# Fitting a nanobody to a Nocardia DUF7683 domain

The site on this Nocardia DUF7683 domain-containing protein poses a mixed chemical problem. Aromatic rings, which favor burial, lie among acidic and polar groups that need water or a hydrogen-bond partner. A binder has to cover the first kind without stranding the second.

Target sequence: MRLVVTVFDNASAGLVEEVDVTAVGHESAAELLGVPFENLVYVQPLNSEQVSEISRRTGIALTVDTDKRSYFLEGQAEFPGETWPPVDADE

Starting nanobody: DVQLVESGGGVVQPGGSLRLSCVASGYTSSLYVTGWYRQAPGKEREKVAHILRSGFTFYADSAKGRFTISRDESKNTVYLQMNSLRPEDTAAYYCRADNGLEKKEYWGQGTLVTVSS

Folding the sequences together gives this model.
Amino acid sequence: MRLVVTVFDNASAGLVEEVDVTAVGHESAAELLGVPFENLVYVQPLNSEQVSEISRRTGIALTVDTDKRSYFLEGQAEFPGETWPPVDADE
Amino acid sequence: DVQLVESGGGVVQPGGSLRLSCVASGYTSSLYVTGWYRQAPGKEREKVAHILRSGFTFYADSAKGRFTISRDESKNTVYLQMNSLRPEDTAAYYCRADNGLEKKEYWGQGTLVTVSS
């Protein structure tokens, strides 16, 4: 499962950036967000401190400007055989 | 999939108020933004407001100061409180929600708002 930080413009709601942060580690990410591991497949809003910590742990530069941008973490399938509910999963 | 159902439209006099509701069901945990759009007869659909799951809100110029968008996470519901309504606010109002990485958009059926004396 990939872990991706998605960055959206607050005014347009447009996607600005997608950053692969899988290197942060799935257990590490769940701990940082305070959610069960299985919830990483759902869109998780990130505050500025969490974005900065992901940047620190991965070494990937992430600019934090929560006045203009919203940041989310979500997991996604890396390959076709992975059992990820794509778009038609029941809930 | 996600289903969106709007409600709260109706007929109101100028200066009146209405609260629109958009209830989301299905795979709603993948949605990152919900917004309200409107389309008056003979006009193009236009954004009225949106709210991101981060809590950030945006308003079109025509809505600022009169309309308030809000979200009740426990009910999977987004509201549009419309105050000081004017005849030019008459339109079909539509709820839209967007999935993040799959870039999939969902629309409701619309709810009609008529502002007239």

Each mutation's effect is inferred from how a structure prediction model rates the interface, so structures and outcomes alike are computed, not measured. Numbering is sequential along each chain, not by an antibody scheme. Every candidate mutates the template, meaning the best nanobody so far, and the residues it is said to contact belong to the target.

## The CDR loops across the site

The binder's Tyr32, in CDR1, lies against the target's Phe8 and Phe72 and hydrogen-bonds to the Ala13 backbone. Does Y32K make the association less stable?

Prediction: Yes, much less stable, with no reliable binding pose. A flexible, charged lysine is probably a poor substitute for a ring beside two phenylalanines.

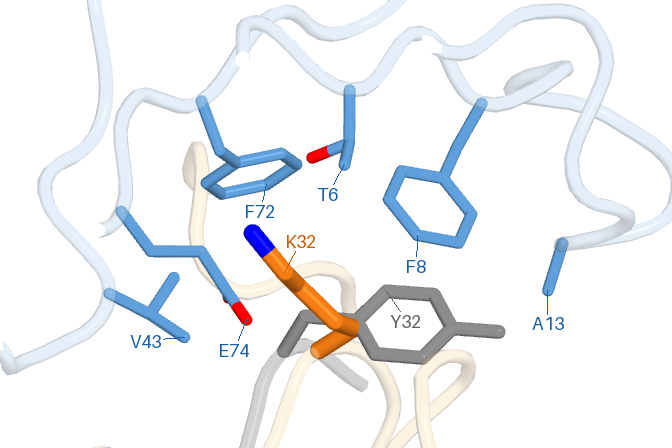
Y32K near target Phe8, Ala13 and Phe72, with the old side chain gray, the new one orange and target residues blue. These views use one predicted model apiece and draw its polar contacts as dashes; the text follows the consensus of the predictions, so the two can differ.

In CDR2, Ser54 hydrogen-bonds to Ser70 and Phe56 rests on Asn10. Is binding preserved, improved or reduced following S54T and F56A?

Prediction: Improved, so this becomes the template. Thr54 keeps the hydrogen bond and adds packing on Ser70 and Phe72, while Ala56 still reaches Asn10. The binder's Leu52 also gains contact with Phe72. Threonine's extra methyl may help, but the two mutations cannot be separated.

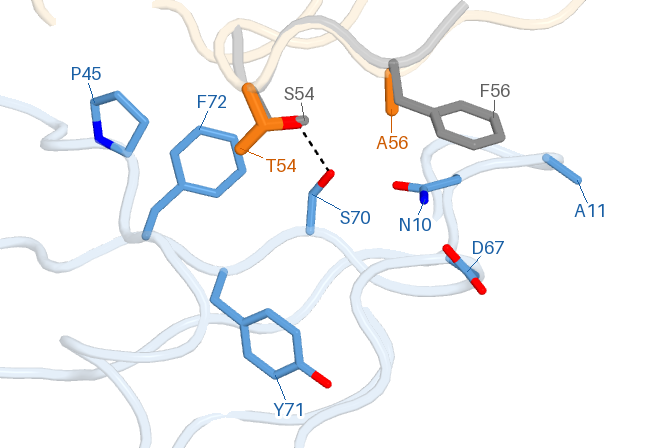
S54T and F56A beside target Asn10, Ser70 and Phe72.

Gly26 in CDR1 has no lasting contact, while Leu101 in CDR3 meets Thr6, Glu74 and Gln76. Does the G26N, L101Q variant hold the target more tightly?

Prediction: Seemingly not; its grip stays similar, and the template is unchanged. Asn26 makes no steady contact either, and Gln101 hydrogen-bonds to the Val41 backbone. The binder's Arg53 gains packing on Phe72, but its Tyr27 loses Tyr42 and Val87. Gains and losses may cancel.

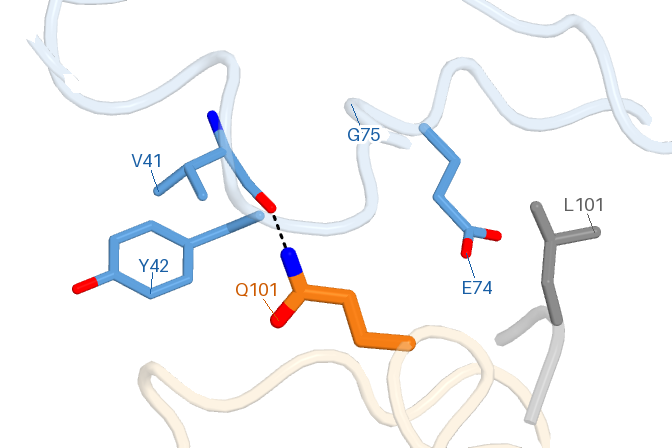
L101Q with target Val41, Tyr42 and Glu74.

Tyr32 sits on Phe8 and Phe72, and CDR2's Arg53 hydrogen-bonds to the Val43 backbone. Do Y32M and R53F destabilize the association?

Prediction: Yes, greatly; the model cannot place the binder with confidence. Methionine has no ring and phenylalanine's side chain cannot donate a hydrogen bond, so either could be responsible.

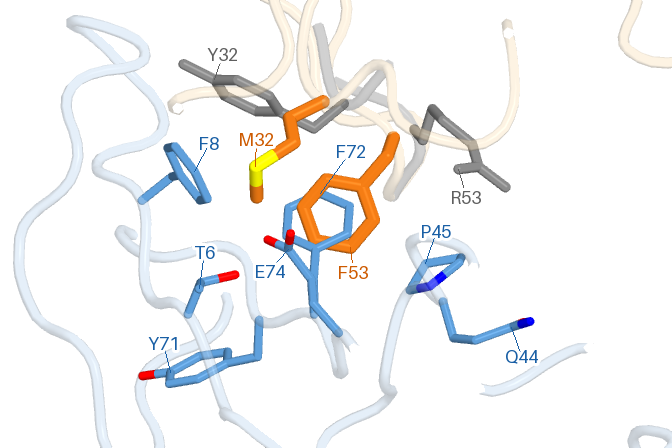
Y32M and R53F among target Phe8, Pro45 and Phe72.

CDR3's Glu102 only grazes Trp84. Is binding preserved, improved or reduced following E102H?

Prediction: Sharply reduced, without a dependable pose. So slight a contact does not explain the result, though the acid might matter to the loop's shape or charge.

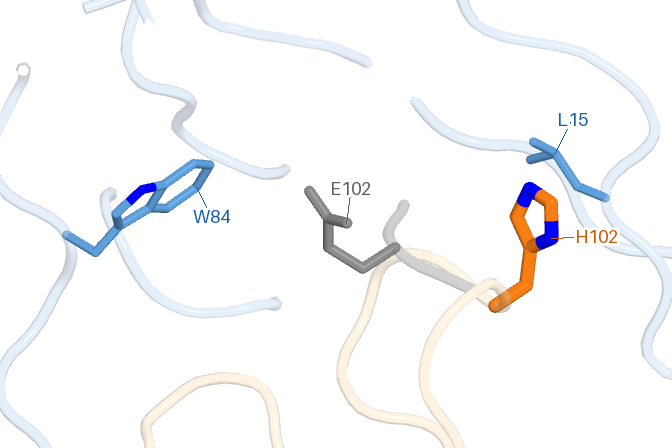
E102H near target Leu15 and Trp84.

## CDR2 at the target's Ser70 and Phe72

Thr54 hydrogen-bonds to Ser70 and packs against it and Phe72. Does the T54P variant hold on more tightly?

Prediction: Seemingly not; its grip loosens drastically and its placement becomes uncertain. Proline removes both the hydroxyl and the backbone NH, and probably constrains the loop too.

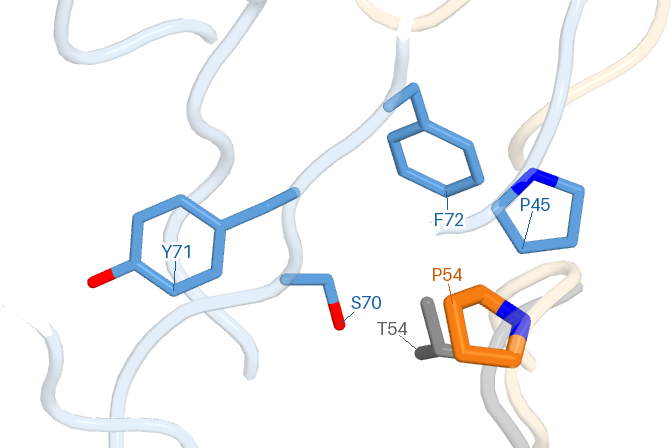
T54P beside target Pro45, Ser70 and Phe72.

Tyr27 in CDR1 covers Tyr42, Pro85 and Val87, while Thr54 bonds to Ser70. Do Y27E and T54M make the association less stable?

Prediction: Yes, far less stable, and no convincing pose emerges. Charge on a largely nonpolar patch could be costly, as could a long side chain in place of a small hydroxyl-bearing one.

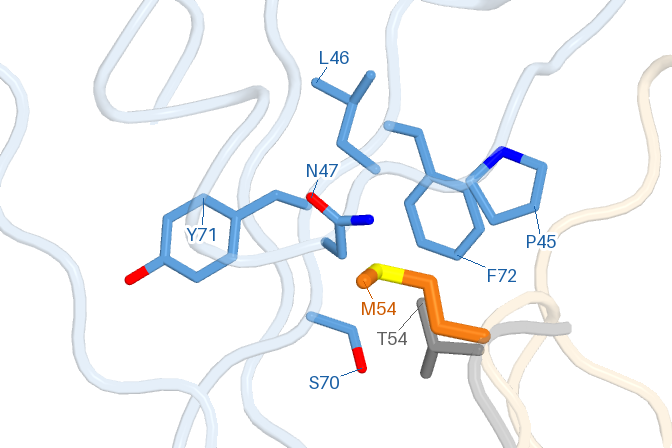
T54M near target Pro45, Ser70 and Phe72.

CDR2's Leu52 touches Asn10 and Phe72. Is binding preserved, improved or reduced following L52F?

Prediction: Improved, and Phe52 joins the template. Its ring keeps both contacts and extends to Phe8, Ala13 and Ser70, while the binder's Thr54 picks up Pro45. The larger, flat side chain apparently fills space that leucine leaves open.

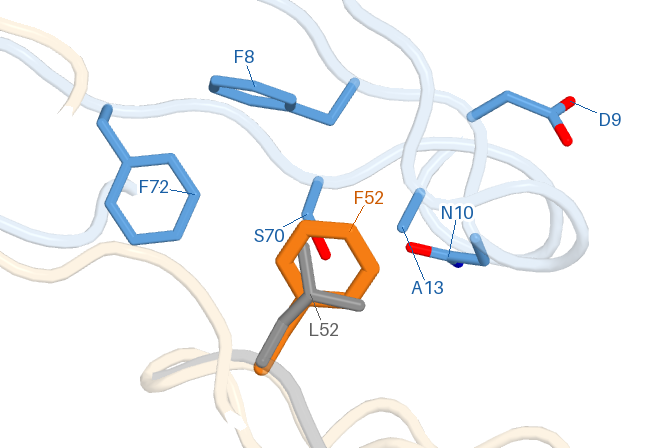
L52F among target Phe8, Asn10, Ala13, Ser70 and Phe72.

Phe52 now spans the site from Phe8 to Phe72. Does the F52T variant hold on more tightly?

Prediction: Seemingly not; its grip is much looser, with no trustworthy pose. Threonine is probably too short and too polar to cover that surface.

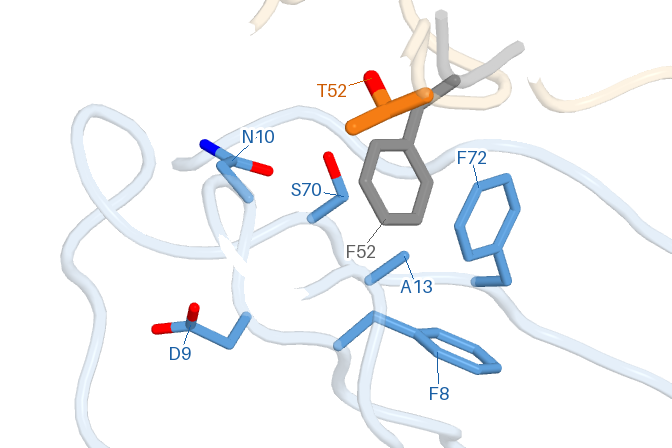
F52T with target Phe8, Asn10 and Phe72.

## Around the target's Phe8

In this template Tyr32 packs against Phe8 and Phe72, and Leu101 against Glu74. Do Y32H and L101I make the association less stable?

Prediction: No, it becomes more stable, and both mutations carry forward. His32 keeps both aromatic neighbors, adds Val43 and hydrogen-bonds to Glu74. Ile101 touches Thr6 as well as Glu74. A ring that also satisfies the nearby acid plausibly suits this spot, although isoleucine may share the credit.

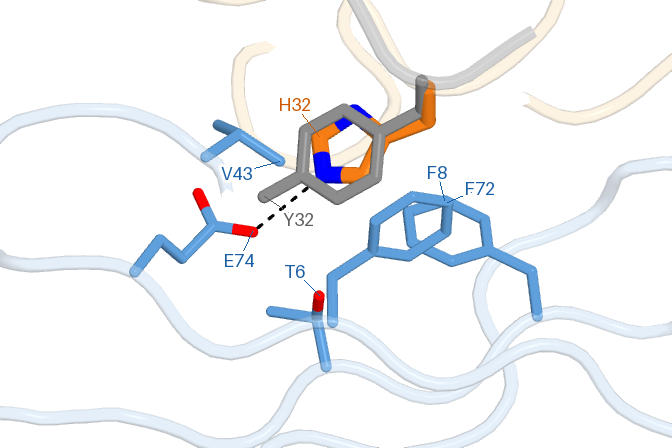
Y32H among target Phe8, Val43, Phe72 and Glu74.

Phe52 contacts Phe8, Asp9, Asn10, Ala13, Ser70 and Phe72. Is binding preserved, improved or reduced following F52V?

Prediction: Greatly reduced, and the pose is no longer well defined. Valine is nonpolar yet fares like threonine, which suggests that reach matters here as well as hydrophobicity.

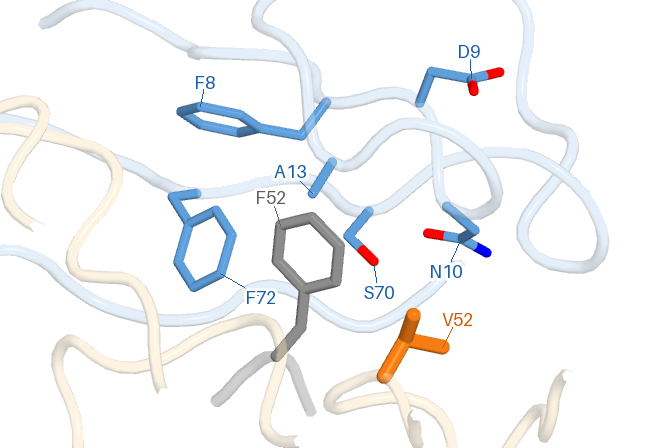
F52V with target Phe8, Asn10, Ser70 and Phe72.

CDR3's Gly100 merely brushes Phe8. Does the G100L variant hold on more tightly?

Prediction: Seemingly yes, and it becomes the template. Leu100 settles against Phe8 and Ala13. The binder's Ile101 also reaches Phe8, while its His50 gives up Ala13. Leucine likely buries nonpolar surface that glycine cannot cover.

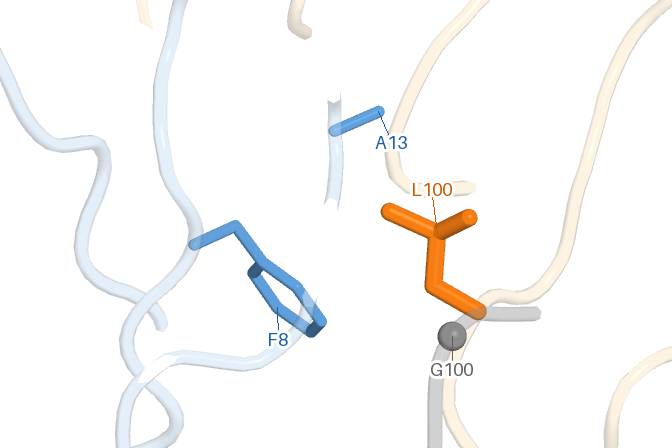
G100L beside target Phe8 and Ala13.

Phe52 lies between the target's Asn10 loop and Phe72, whereas CDR3's Lys103 has no steady partner. Do F52R and K103R destabilize the association?

Prediction: Yes, markedly. The binder adopts a different pose, in which Arg52 forms a salt bridge with Glu74 and touches Gln76, and Arg103 rests on Tyr42. The new charge pair apparently cannot repay the lost ring packing, though the effect of K103R is not isolated.

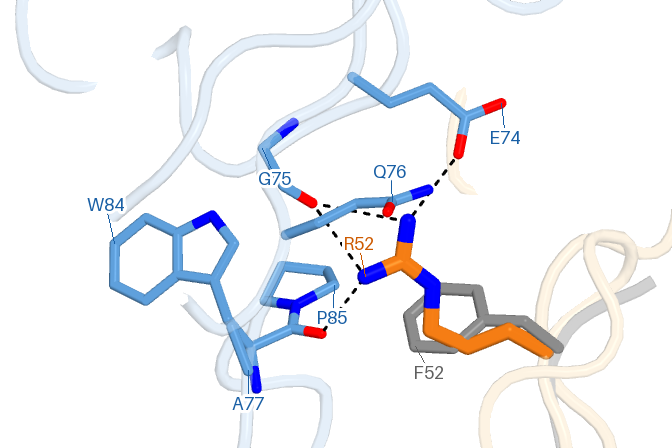
F52R with target Glu74, Gln76 and Trp84.

## The flanks of the interface

CDR1's Ser30 scarcely meets Val43, and Ile101 packs against Thr6, Phe8 and Leu15. Is binding preserved, improved or reduced following S30F and I101M?

Prediction: Preserved, and the template stays as it is. Phe30 covers Tyr42, Pro85 and Val87, and Met101 adds Glu18 to isoleucine's contacts. The binder's Tyr27 moves from Tyr42 to Val87, so the new ring may partly replace existing packing.

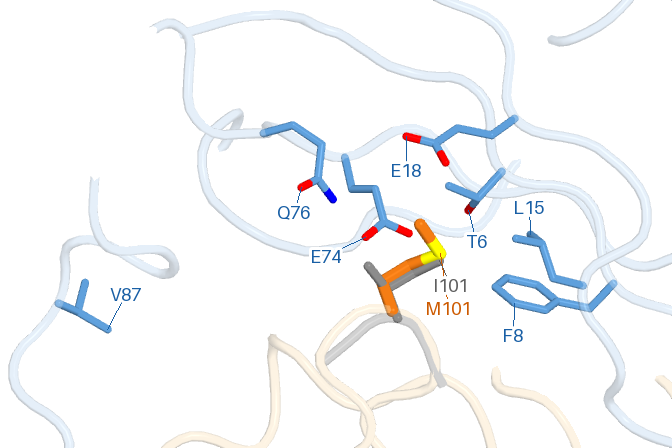
I101M near target Thr6, Phe8, Leu15 and Glu18.

His32 touches Phe8, Val43 and Phe72 and bonds to Glu74, while CDR2's Phe58 leans on Ala11. Does the H32L, F58I variant hold on more tightly?

Prediction: Seemingly not; its grip weakens greatly and the model finds no firm placement. Leucine lacks both the ring and the hydrogen bond, consistent with the other non-aromatic replacements at 32, but F58I may contribute.

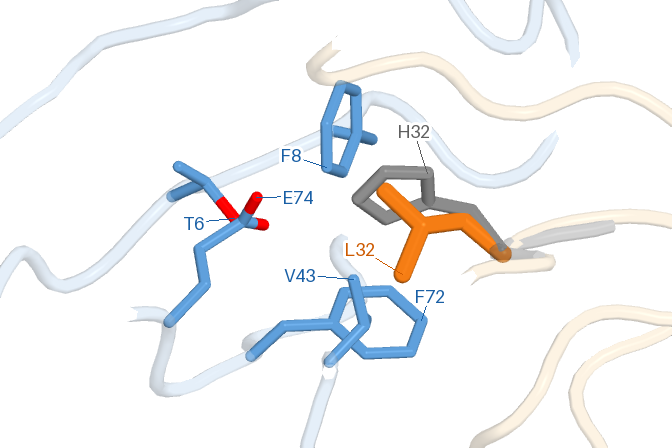
H32L among target Phe8, Phe72 and Glu74.

CDR1's Ser29 packs against Tyr42 and forms a backbone-to-backbone hydrogen bond with Val43, while Leu100 covers Phe8 and Ala13. Do S29I and L100D make the association less stable?

Prediction: Yes, far less stable, with no credible pose. A branched isoleucine could crowd the backbone pairing, and aspartate would press a charge against nonpolar surface. Either might account for the loss.

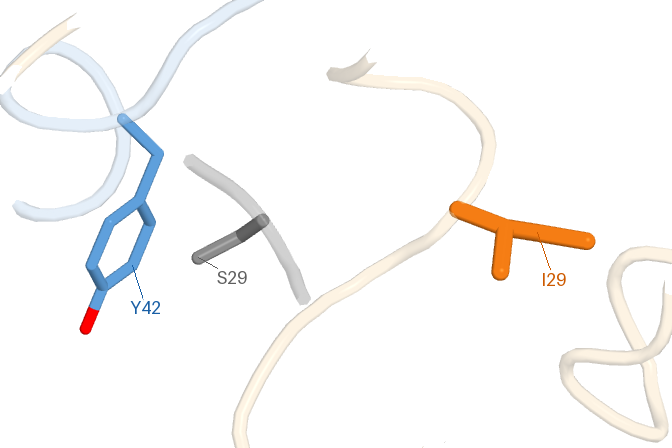
S29I beside target Tyr42.

## The whole interface

The best design carries Y32H, L52F, S54T, F56A, G100L and L101I. It is predicted to bind far better than the starting nanobody, with a confidently modelled interface.

Final sequence: DVQLVESGGGVVQPGGSLRLSCVASGYTSSLHVTGWYRQAPGKEREKVAHIFRTGATFYADSAKGRFTISRDESKNTVYLQMNSLRPEDTAAYYCRADNLIEKKEYWGQGTLVTVSS

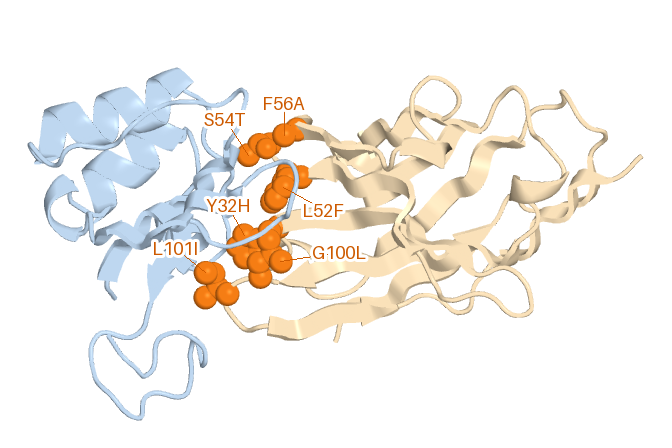
The final complex, with the target pale blue, the binder pale orange and side chains that differ from the start as orange spheres.

What does this target want from a binder? The predictions favor covering its Phe8 and Phe72 while satisfying the polar groups around them. On the binder, that means a large nonpolar side chain at 52, with phenylalanine the best tried, and a hydrogen-bonding ring such as histidine at 32. They also favor a small hydroxyl-bearing residue at 54 for the target's Ser70, and leucine at 100 over the target's Phe8 and Ala13. Position 101 appears more tolerant. The binder's Ser29, His50 and Arg53 supply modelled hydrogen bonds to the target's backbone.

The predictions disfavor short side chains at 52, lysine at 32, proline at 54 and histidine in place of Glu102. Less certainly, because the evidence comes from paired mutations, they also argue against aliphatic residues at 32, methionine at 54 and charge at 27, 52 or 100.